# Substitutions in an antibody Fv against a nickel superoxide dismutase maturation protease

The target was the nickel-type superoxide dismutase maturation protease of an Anaerolineales bacterium.

Target sequence: MKTARWLFPPLLVVFLLFMWGGWHKRELVLWAVGRRRRFRVVENSMLPTFREGDEVLVAVGEKRPFSPGDIVIAQHPLKEIKLIKRVDRVLADGRLFLLGDNPAESSDSRAFGPVVQQMIIGRVTGKF

Starting Fv, with VH and VL each numbered sequentially: VH: QVQLQESGPGLVKPSETLSLTCTVSGYSISSIGNWNWIRQPFGKGLEWMGYIPGDDFVEFNPSLKNRVTISRDTSKNQFSLKLSSVTAADTAVYYCARSVNKNHTAYWGQGTTVTVSS VL: DIQMTQSPSSLSASVGDRVTITCRASQDIRNYLNWYQQKPGKAPKLLIYYSSNLSSGVPSRFSGSGSGTDYTFTISSLQPEDIATYFCQQDRYFPWTFGGGTKLEIK

Modelled complex:
């Protein structure tokens, strides 16, 4: 089960973003104006995409609908924890079917069903 | 020592509703897991009928839609199947099962035979 | 629906033989493929999940491999207790579907 911890970004985060190329400068600005939050990956359901201990930036407050392929932070539908998963598909009623990139180690919509879009905290936009 | 046990009538008349209950022991049905109904016509393959991970979501095999109801009763640690308007084609062994992908453990009931006949 | 074509439909082999069963999906299921063993009169038992992972307590003579649409289940050295019907199942797309099964017998 993946959980994420919100962190206030330090100067080290700025340095790591510069190592990821030019578009990370946009993400830094968006973070500074409150359009991004930082979360830490705590399990291995998203291997090889994310490893335990990786930190991700998450776009919050987006009004566009989520699409297949998006990586999201979501509230778990049955527990008081947060998840990091990939949107596999959008169902006809608008709910999202979520899968981990490491299916053998992932508890995802195969176990808890699809989630309503209101349970999505935001879309992952980068990794440090 | 999770155990699942199917119960219900072994004989159902055509056009009536088949009703089965799965009683779960050694594990809380409120816990994460998908709670499935699967059937196997005699001498044939397995057919997934549907599952219920929580009270506000149920997914069904489209070939059975409009006839299948799956529900759970957490106070009795049970989940149930209703299949309406049965015909002889619904004669099968019916299994309840728990599958949790991360844990890779699947628990199946022993199966109960339901015959649809006049 | 994703059709799972399993072959052979039946198989006879001797104790100690290497046994191979194949399963083909009608479209890419990205390794979301499980293998079950069903002994006569019993419920199915999960042996392999996500193409190649052994379920807890399953002997190491059982293995699985494959990707995309083509998957293989292997018993490296057949034992008398392995007499059963084996079938694959995909859990990538609803409805989850099973292969037609392979009946395995000892010569």
């Amino acid at each position: 089960m993946k959980t994420a911890r919100w962190l206030f970004p330090p100067l080290l985060v700025v340095f790591l973003l510069f190592m990821w190329g030019g578009w990370h400068k946009r993400e830094l600005v968006l973070w500074a104006v409150g359009r991004r939050r930082r979360f830490r990956v705590v399990e291995n359901s998203m291997l090889p995409t994310f490893r335990e201990g990786d930190e991700v930036l998450v776009a919050v407050g987006e009004k566009r609908p989520f699409s297949p392929g998006d990586i999201v932070i979501a509230q778990h539908p049955l527990k008081e924890i947060k998840l990091i998963k990939r949107v596999d598909r959008v169902l006809a009623d608008g709910r999202l079917f979520l899968l981990g990139d490491n299916p053998a180690e992932s508890s995802d919509s195969r176990a808890f069903g699809p989630v309503v879009q209101q349970m999505i905290i935001g879309r992952v936009t980068g990794k440090f | 020592q999770v155990q699942l046990q199917e119960s219900g009538p072994g004989l159902v008349k055509p056009s009536e509703t088949l009703s089965l209950t799965c009683t779960v022991s050694g594990y809380s049905i409120s816990s994460i897991g998908n709670w499935n109904w699967i059937r196997q016509p005699f001498g044939k393959g397995l057919e997934w009928m549907g599952y219920i991970p929580g009270d506000d979501f149920v997914e069904f095999n489209p070939s059975l839609k409009n006839r299948v109801t799956i529900s759970r009763d957490t106070s009795k640690n049970q989940f149930s199947l209703k299949l309406s308007s049965v015909t002889a084609a619904d004669t099968a062994v019916y299994y309840c099962a728990r599958s949790v992908n991360k844990n890779h453990t699947a628990y199946w009931g022993q199966g109960t035979t339901v015959t649809v006949s006049s | 629906d994703i059709q799972m074509t399993q072959s052979p439909s039946s198989l006879s082999a001797s104790v100690g033989d290497r046994v191979t069963i194949t399963c083909r999906a009608s479209q890419d299921i990205r390794n979301y493929l499980n293998w079950y063993q069903q002994k006569p009169g019993k419920a199915p038992k999960l042996l392999i999940y996500y193409s190649s992972n052994l379920s807890s307590g399953v002997p190491s003579r059982f293995s699985g491999s494959g990707s995309g649409t083509d998957y293989t289940f292997t018993i490296s050295s057949l034992q008398p207790e392995d007499i059963a019907t084996y079938f694959c199942q995909q859990d990538r797309y609803f409805p989850w579907t099973f292969g037609g099964g392979t009946k395995l017998e000892i010569k």

All structures and binding outcomes below were predicted computationally, and none was measured.

## Design 1

Tyrosine was put in place of VH Phe57 (CDR-H2), whose contacts were unknown because the starting Fv could not be placed reliably. Predicted affinity rose, and this design became the incumbent, the basis for further substitutions. VH Tyr57 lay against target Leu91 and Pro114. These nonpolar partners suit an aromatic ring but do not explain the hydroxyl's benefit.

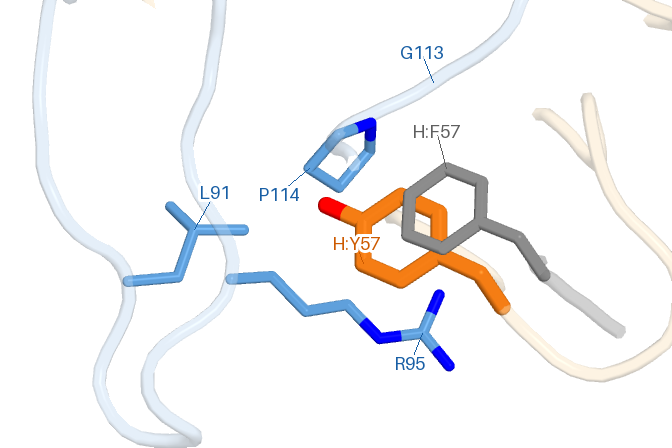
Tyrosine (orange) in place of VH Phe57 (gray), with target Leu91, Arg95 and Pro114 (blue). Here and below, any dashes link polar atoms that lie close in one sampled model; the description keeps to bonds found in a majority of the models.

## Design 2

VH received asparagine in place of Ser31 (CDR-H1), phenylalanine in place of Tyr57 and glutamine in place of Asn101 (CDR-H3). The old residues respectively grazed target Leu78, met Leu91 and Pro114, and rested on Arg110. Predicted affinity was essentially unchanged, so the incumbent stayed. VH Phe57 kept both partners and added target Arg95, while VH Gln101 met target Ala111. The ring apparently packed without its hydroxyl.

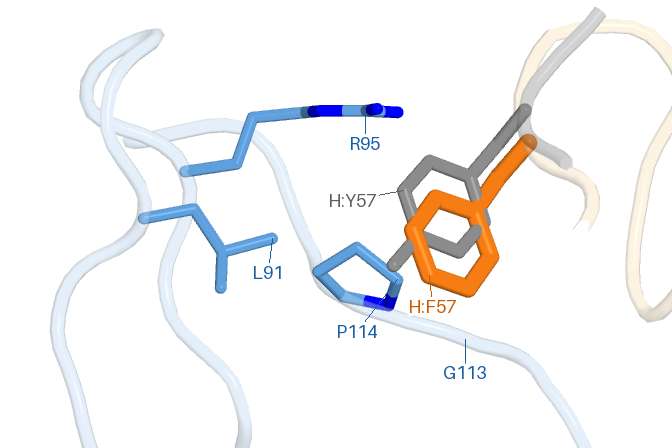
Phenylalanine in place of VH Tyr57, with target Leu91, Arg95 and Pro114.

## Design 3

This design had valine in place of VH Ile32, alanine in place of VH Gly33 (both CDR-H1) and tyrosine in place of VL Phe94 (CDR-L3). On the target, the isoleucine had contacted His76 and Lys79, the glycine had skimmed Ala111, and the phenylalanine had met Phe97. Predicted affinity fell sharply, and no reliable pose emerged. The added methyl at VH position 33 may have crowded target Ala111.

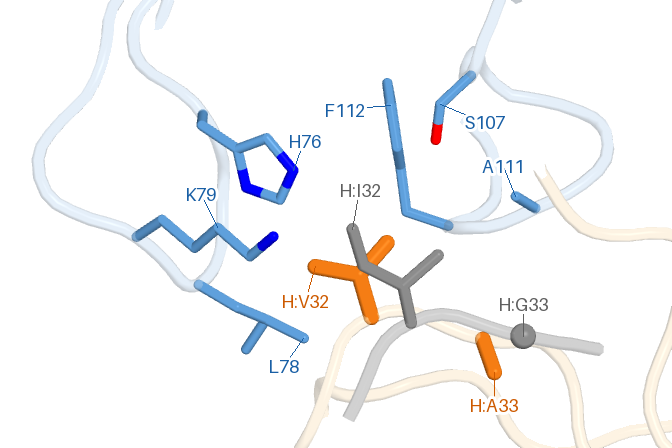
Valine and alanine in place of VH Ile32 and Gly33, with target His76, Lys79 and Ala111.

## Design 4

Aspartate went in place of VH Pro53 (CDR-H2), which lay against target Phe112 and Gly113. This was predicted to weaken binding greatly, leaving the complex uncertain. Burying a carboxylate against this uncharged patch was probably costly.

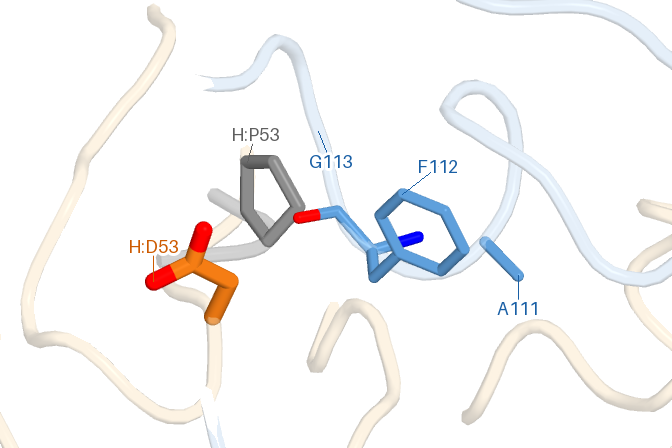
Aspartate in place of VH Pro53, with target Ala111, Phe112 and Gly113.

## Design 5

The substitutions were leucine in place of VH Tyr57, arginine in place of VH Asn101 and histidine in place of VL Phe94. The respective target partners had been Leu91 with Pro114, Arg110, and Phe97. The modelled interaction became much weaker, with no dependable pose. The new arginine may have repelled target Arg110, although either other substitution could have contributed.

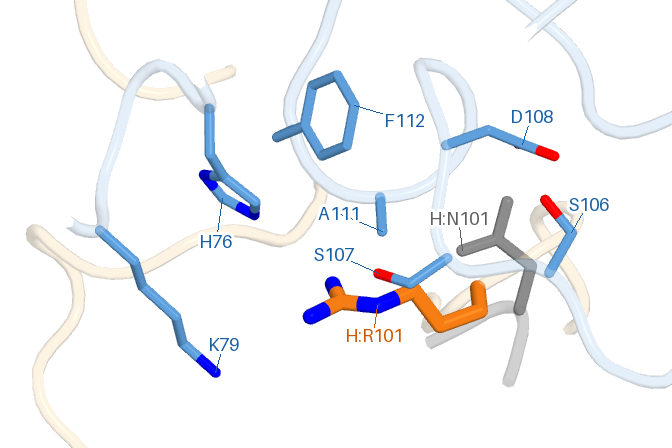
Arginine in place of VH Asn101, overlaid on the incumbent's pose, with target Ser107, Asp108 and Ala111.

## Design 6

Glycine went in place of VH Ser31, valine in place of VH Ile32 and glutamate in place of VL Asp91 (CDR-L3). The isoleucine had contacted target His76 and Lys79, while the serine and aspartate only brushed Leu78 and Arg110, respectively. Predicted affinity increased greatly, making this the incumbent.

VL Glu91 formed a salt bridge with target Arg110, plausibly through its extra methylene's reach, and VH Val32 settled on target Ala111. Target Arg89 gained a hydrogen bond from VH Tyr57 and a salt bridge with VH Glu59, and no longer lay close to the like-charged VL Arg92. VH Lys102 met target Ser106, while VL Tyr49 left target Ala104. No single substitution could be credited.

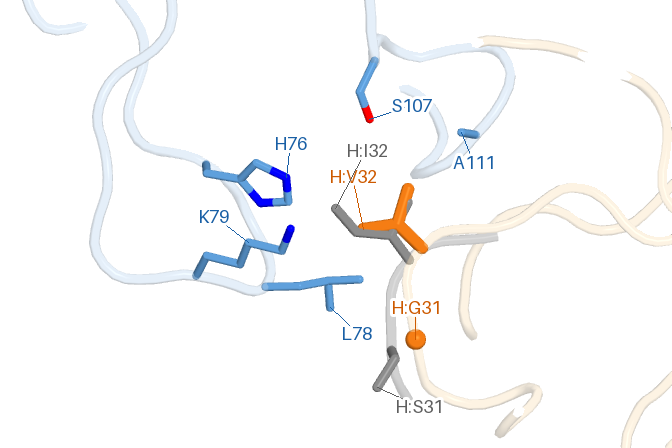
Glycine and valine in place of VH Ser31 and Ile32, with target His76, Leu78, Lys79 and Ala111.

## Design 7

VH received alanine in place of Gly33, phenylalanine in place of Pro53 and threonine in place of Asp55 (CDR-H2). The glycine had shared a backbone hydrogen bond with target Ala111, the proline had met Ala111 and Gly113, and the aspartate had no consistent partner. Predicted affinity dropped steeply, and the Fv could not be placed with confidence. Alanine may have obstructed the close backbone approach.

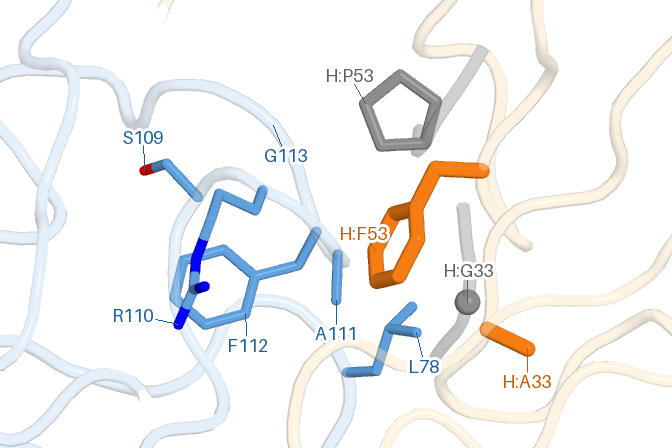
Alanine and phenylalanine in place of VH Gly33 and Pro53, with target Ala111, Phe112 and Gly113.

## Design 8

Alanine in place of VH Gly33 and phenylalanine in place of VH Pro53, both beside target Ala111, were combined with threonine in place of VH Val100 (CDR-H3), which lacked a stable contact. This design was expected to be a much weaker binder and had no reliable pose. Suspicion fell on the substitutions shared with design 7.

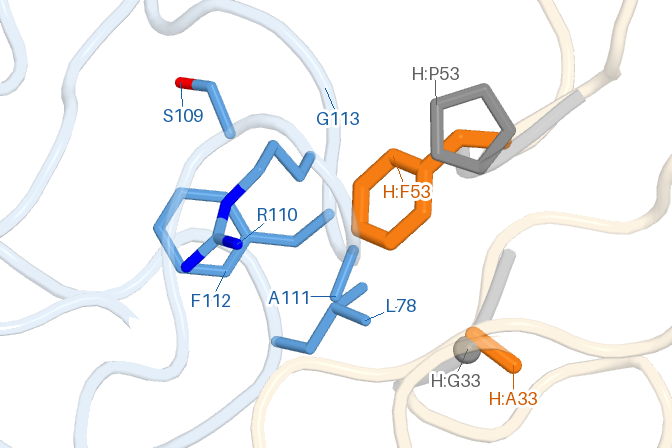
Alanine and phenylalanine in place of VH Gly33 and Pro53, overlaid on the incumbent's pose, with target Ala111 and Phe112.

## Design 9

VH received serine in place of Asn34 (CDR-H1), phenylalanine in place of Pro53, threonine in place of Asp55 and glycine in place of Asp56. The asparagine had grazed target Arg110 and Ala111, and the proline had met Ala111 and Gly113. Of the aspartates, only VH Asp56 brushed the target, at Arg95. The modelled interaction grew stronger, and this became the incumbent.

VH Phe53 covered target Ala111, Phe112 and Gly113, and VH Thr55 reached target Pro77 and Leu78. VH Tyr57 exchanged target Arg89 and Leu91 for Arg95, and VL Tyr50 lost a hydrogen bond to target Arg110. Broader nonpolar packing probably outweighed the losses, which also implicated VH Ala33 in designs 7 and 8.

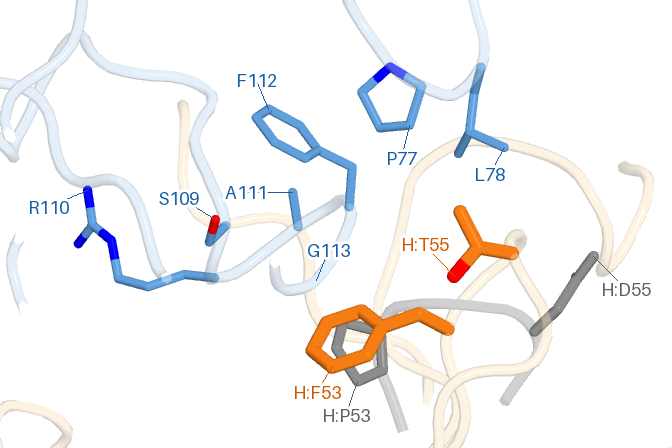
Phenylalanine and threonine in place of VH Pro53 and Asp55, with target Pro77, Leu78 and Phe112.

## Design 10

VH carried tyrosine in place of Ser30 (CDR-H1), leucine in place of Thr55 and arginine in place of Tyr57. The old residues respectively skimmed target Leu78, met Pro77 and Leu78, and lay against Arg95 and Pro114. Predicted affinity decreased greatly, with no trustworthy pose. Repulsion between the new arginine and target Arg95 was one possible cause.

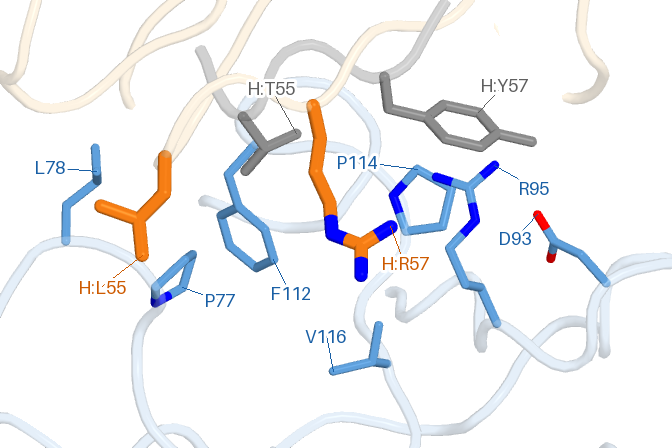
Leucine and arginine in place of VH Thr55 and Tyr57, with target Pro77, Leu78, Arg95 and Pro114.

## Design 11

Lysine went in place of VH Tyr57, arginine in place of VH Lys102 (CDR-H3) and methionine in place of VL Tyr49 (framework). In the incumbent, these positions respectively contacted target Arg95 and Pro114, Glu105 and Ser107, and Ala104. The combination was predicted to weaken binding severely and gave no dependable complex. Again, a flexible cation may have been a poor replacement for the ring beside target Arg95.

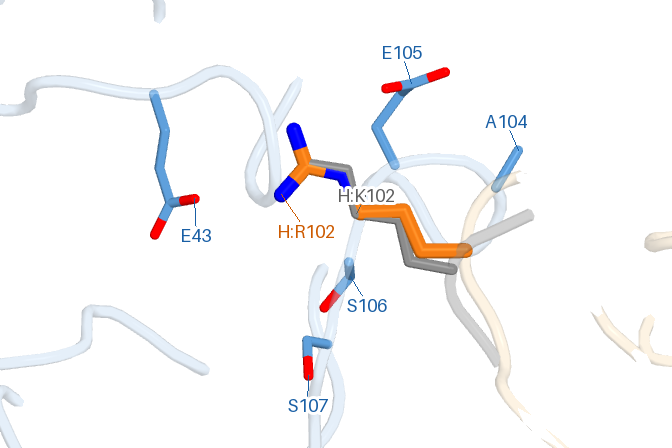
Arginine in place of VH Lys102, with target Glu105, Ser106 and Ser107.

## Design 12

This design had leucine in place of VH Phe53, arginine in place of VH His104 (CDR-H3) and valine in place of VL Phe94. The first position had covered target Ala111 through Gly113, and the others had grazed Pro103 and Arg89, respectively. Predicted affinity fell.

VH Leu53 retained only target Phe112, and the other new residues had no stable partners. VH Thr55 gained contacts with target Phe112, but VH Val32 left target Ala111 and the VL Glu91 salt bridge disappeared. Leucine perhaps covered the loop less well than a flat ring.

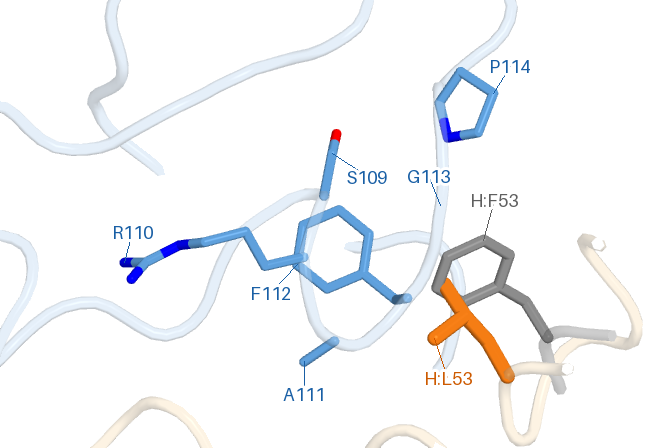
Leucine in place of VH Phe53, with target Ala111, Phe112 and Gly113.

## Design 13

VH received leucine in place of Gly54, phenylalanine in place of Tyr57, aspartate in place of Glu59 (all CDR-H2) and valine in place of Asn101. On the target, the glycine had brushed Leu78, the tyrosine had met Arg95 and Pro114, and the glutamate had grazed Arg89. The asparagine had hydrogen-bonded to Asp108 and rested on Arg110. The modelled interaction got much weaker.

VH Val101 kept the packing but lost the hydrogen bond. VH Leu54 met target Phe112, while VH Thr55 left target Pro77 and Leu78, suggesting that added bulk displaced CDR-H2.

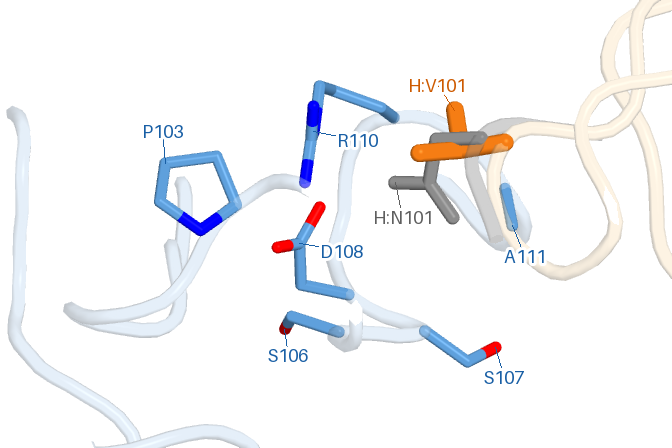
Valine in place of VH Asn101, with target Asp108 and Arg110.

## Design 14

Alanine in place of VH Gly33 and proline in place of VH Phe53 accompanied aspartate in place of VL Tyr50 and serine in place of VL Asn53 (both CDR-L2). The VH pair had engaged target Ala111 through Gly113, the tyrosine had met Pro103 and Ala104, and the asparagine had skimmed Ala104. Predicted affinity fell far below the incumbent's, and no reliable pose remained. Crowding by alanine and removal of two contacting rings were both plausible causes.

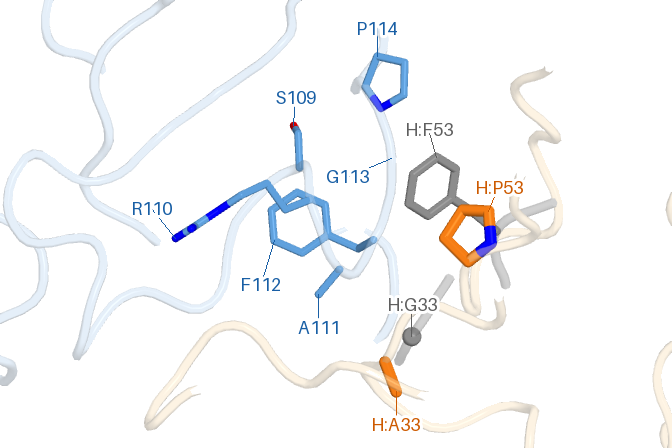
Alanine and proline in place of VH Gly33 and Phe53, with target Ala111, Phe112 and Gly113.

## Design 15

Arginine went in place of VH Gly31, histidine in place of VH Phe53 and proline in place of VL Glu91. The old residues respectively brushed target Leu78, covered Ala111 through Gly113, and paired with Arg110. A much weaker binder was expected.

VH His53 preserved the packing and hydrogen-bonded to the target Ala111 backbone. However, the salt bridge vanished, VH Asn101 lost its bond to target Asp108, and VL Arg92 approached target Arg89. These polar changes seemed the likelier cause.

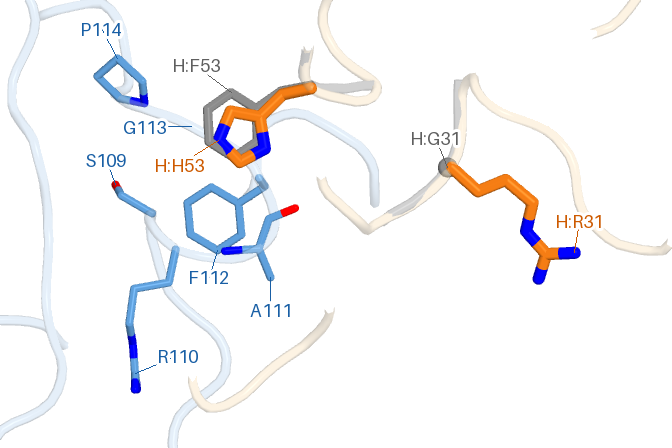
Arginine and histidine in place of VH Gly31 and Phe53, with target Ala111, Phe112 and Gly113.

## Design 16

VH carried histidine in place of Gly31, phenylalanine in place of Tyr57 and glutamate in place of both Gly54 and Asn101. The glycines had grazed target Leu78, the tyrosine had met Arg95 and Pro114, and the asparagine had engaged Asp108 and Arg110. Predicted affinity decreased sharply.

VH Glu101 hydrogen-bonded to target Ser107 instead, possibly repelled by Asp108. VH Glu54 met target Leu78, while VH Thr55 lost its packing. New hydrogen bonds from VL Tyr32 and Tyr50 apparently did not compensate.

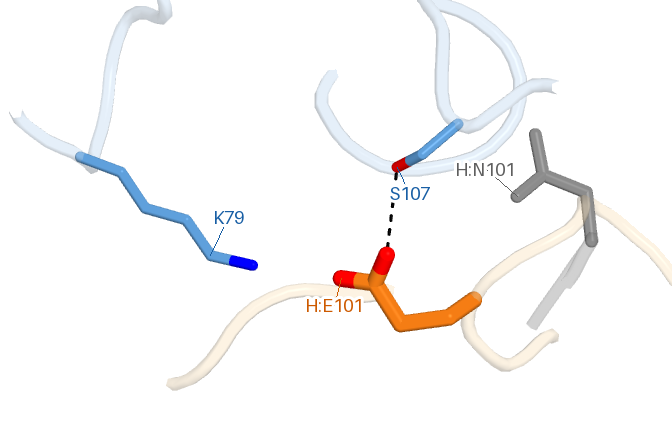
Glutamate in place of VH Asn101, with the incumbent overlaid on the new pose beside target Lys79 and Ser107.

## What the predictions favored

Design 9, which carried forward the substitutions of designs 1 and 6, was best overall, with a confidently modelled interface and far higher predicted affinity than the start.

Final Fv: VH: QVQLQESGPGLVKPSETLSLTCTVSGYSISGVGSWNWIRQPFGKGLEWMGYIFGTGYVEFNPSLKNRVTISRDTSKNQFSLKLSSVTAADTAVYYCARSVNKNHTAYWGQGTTVTVSS VL: DIQMTQSPSSLSASVGDRVTITCRASQDIRNYLNWYQQKPGKAPKLLIYYSSNLSSGVPSRFSGSGSGTDYTFTISSLQPEDIATYFCQQERYFPWTFGGGTKLEIK

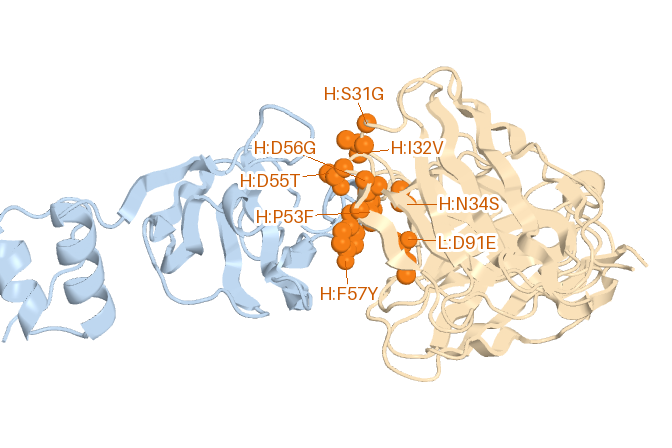
The final complex, with the target pale blue, the Fv pale orange and side chains differing from the start as orange spheres.

The predictions favored a close fit around target Arg110 through Gly113: compact valine at VH 32, backbone-bonding glycine at VH 33 and a broad aromatic ring at VH 53. They also favored glutamate at VL 91 to reach target Arg110, and neutral asparagine at VH 101 to bond with target Asp108.

Around this core, the favored interface set VH Thr55 against target Pro77 and Leu78, a ring at VH 57 against target Arg95 and Pro114, and VH Lys102 against target Glu105 and Ser107. VL Tyr32, Tyr49 and Tyr50 together covered target Leu99, Pro103 and Ala104, and VL Arg92 paired with target Asp88.

Aspartate at VH 53 was disfavored on its own. The other warnings came only from combined substitutions: alanine at VH 33, large residues at VH 54, nonaromatic residues at VH 57, charged or nonpolar residues at VH 101, and loss of the VL 91 carboxylate.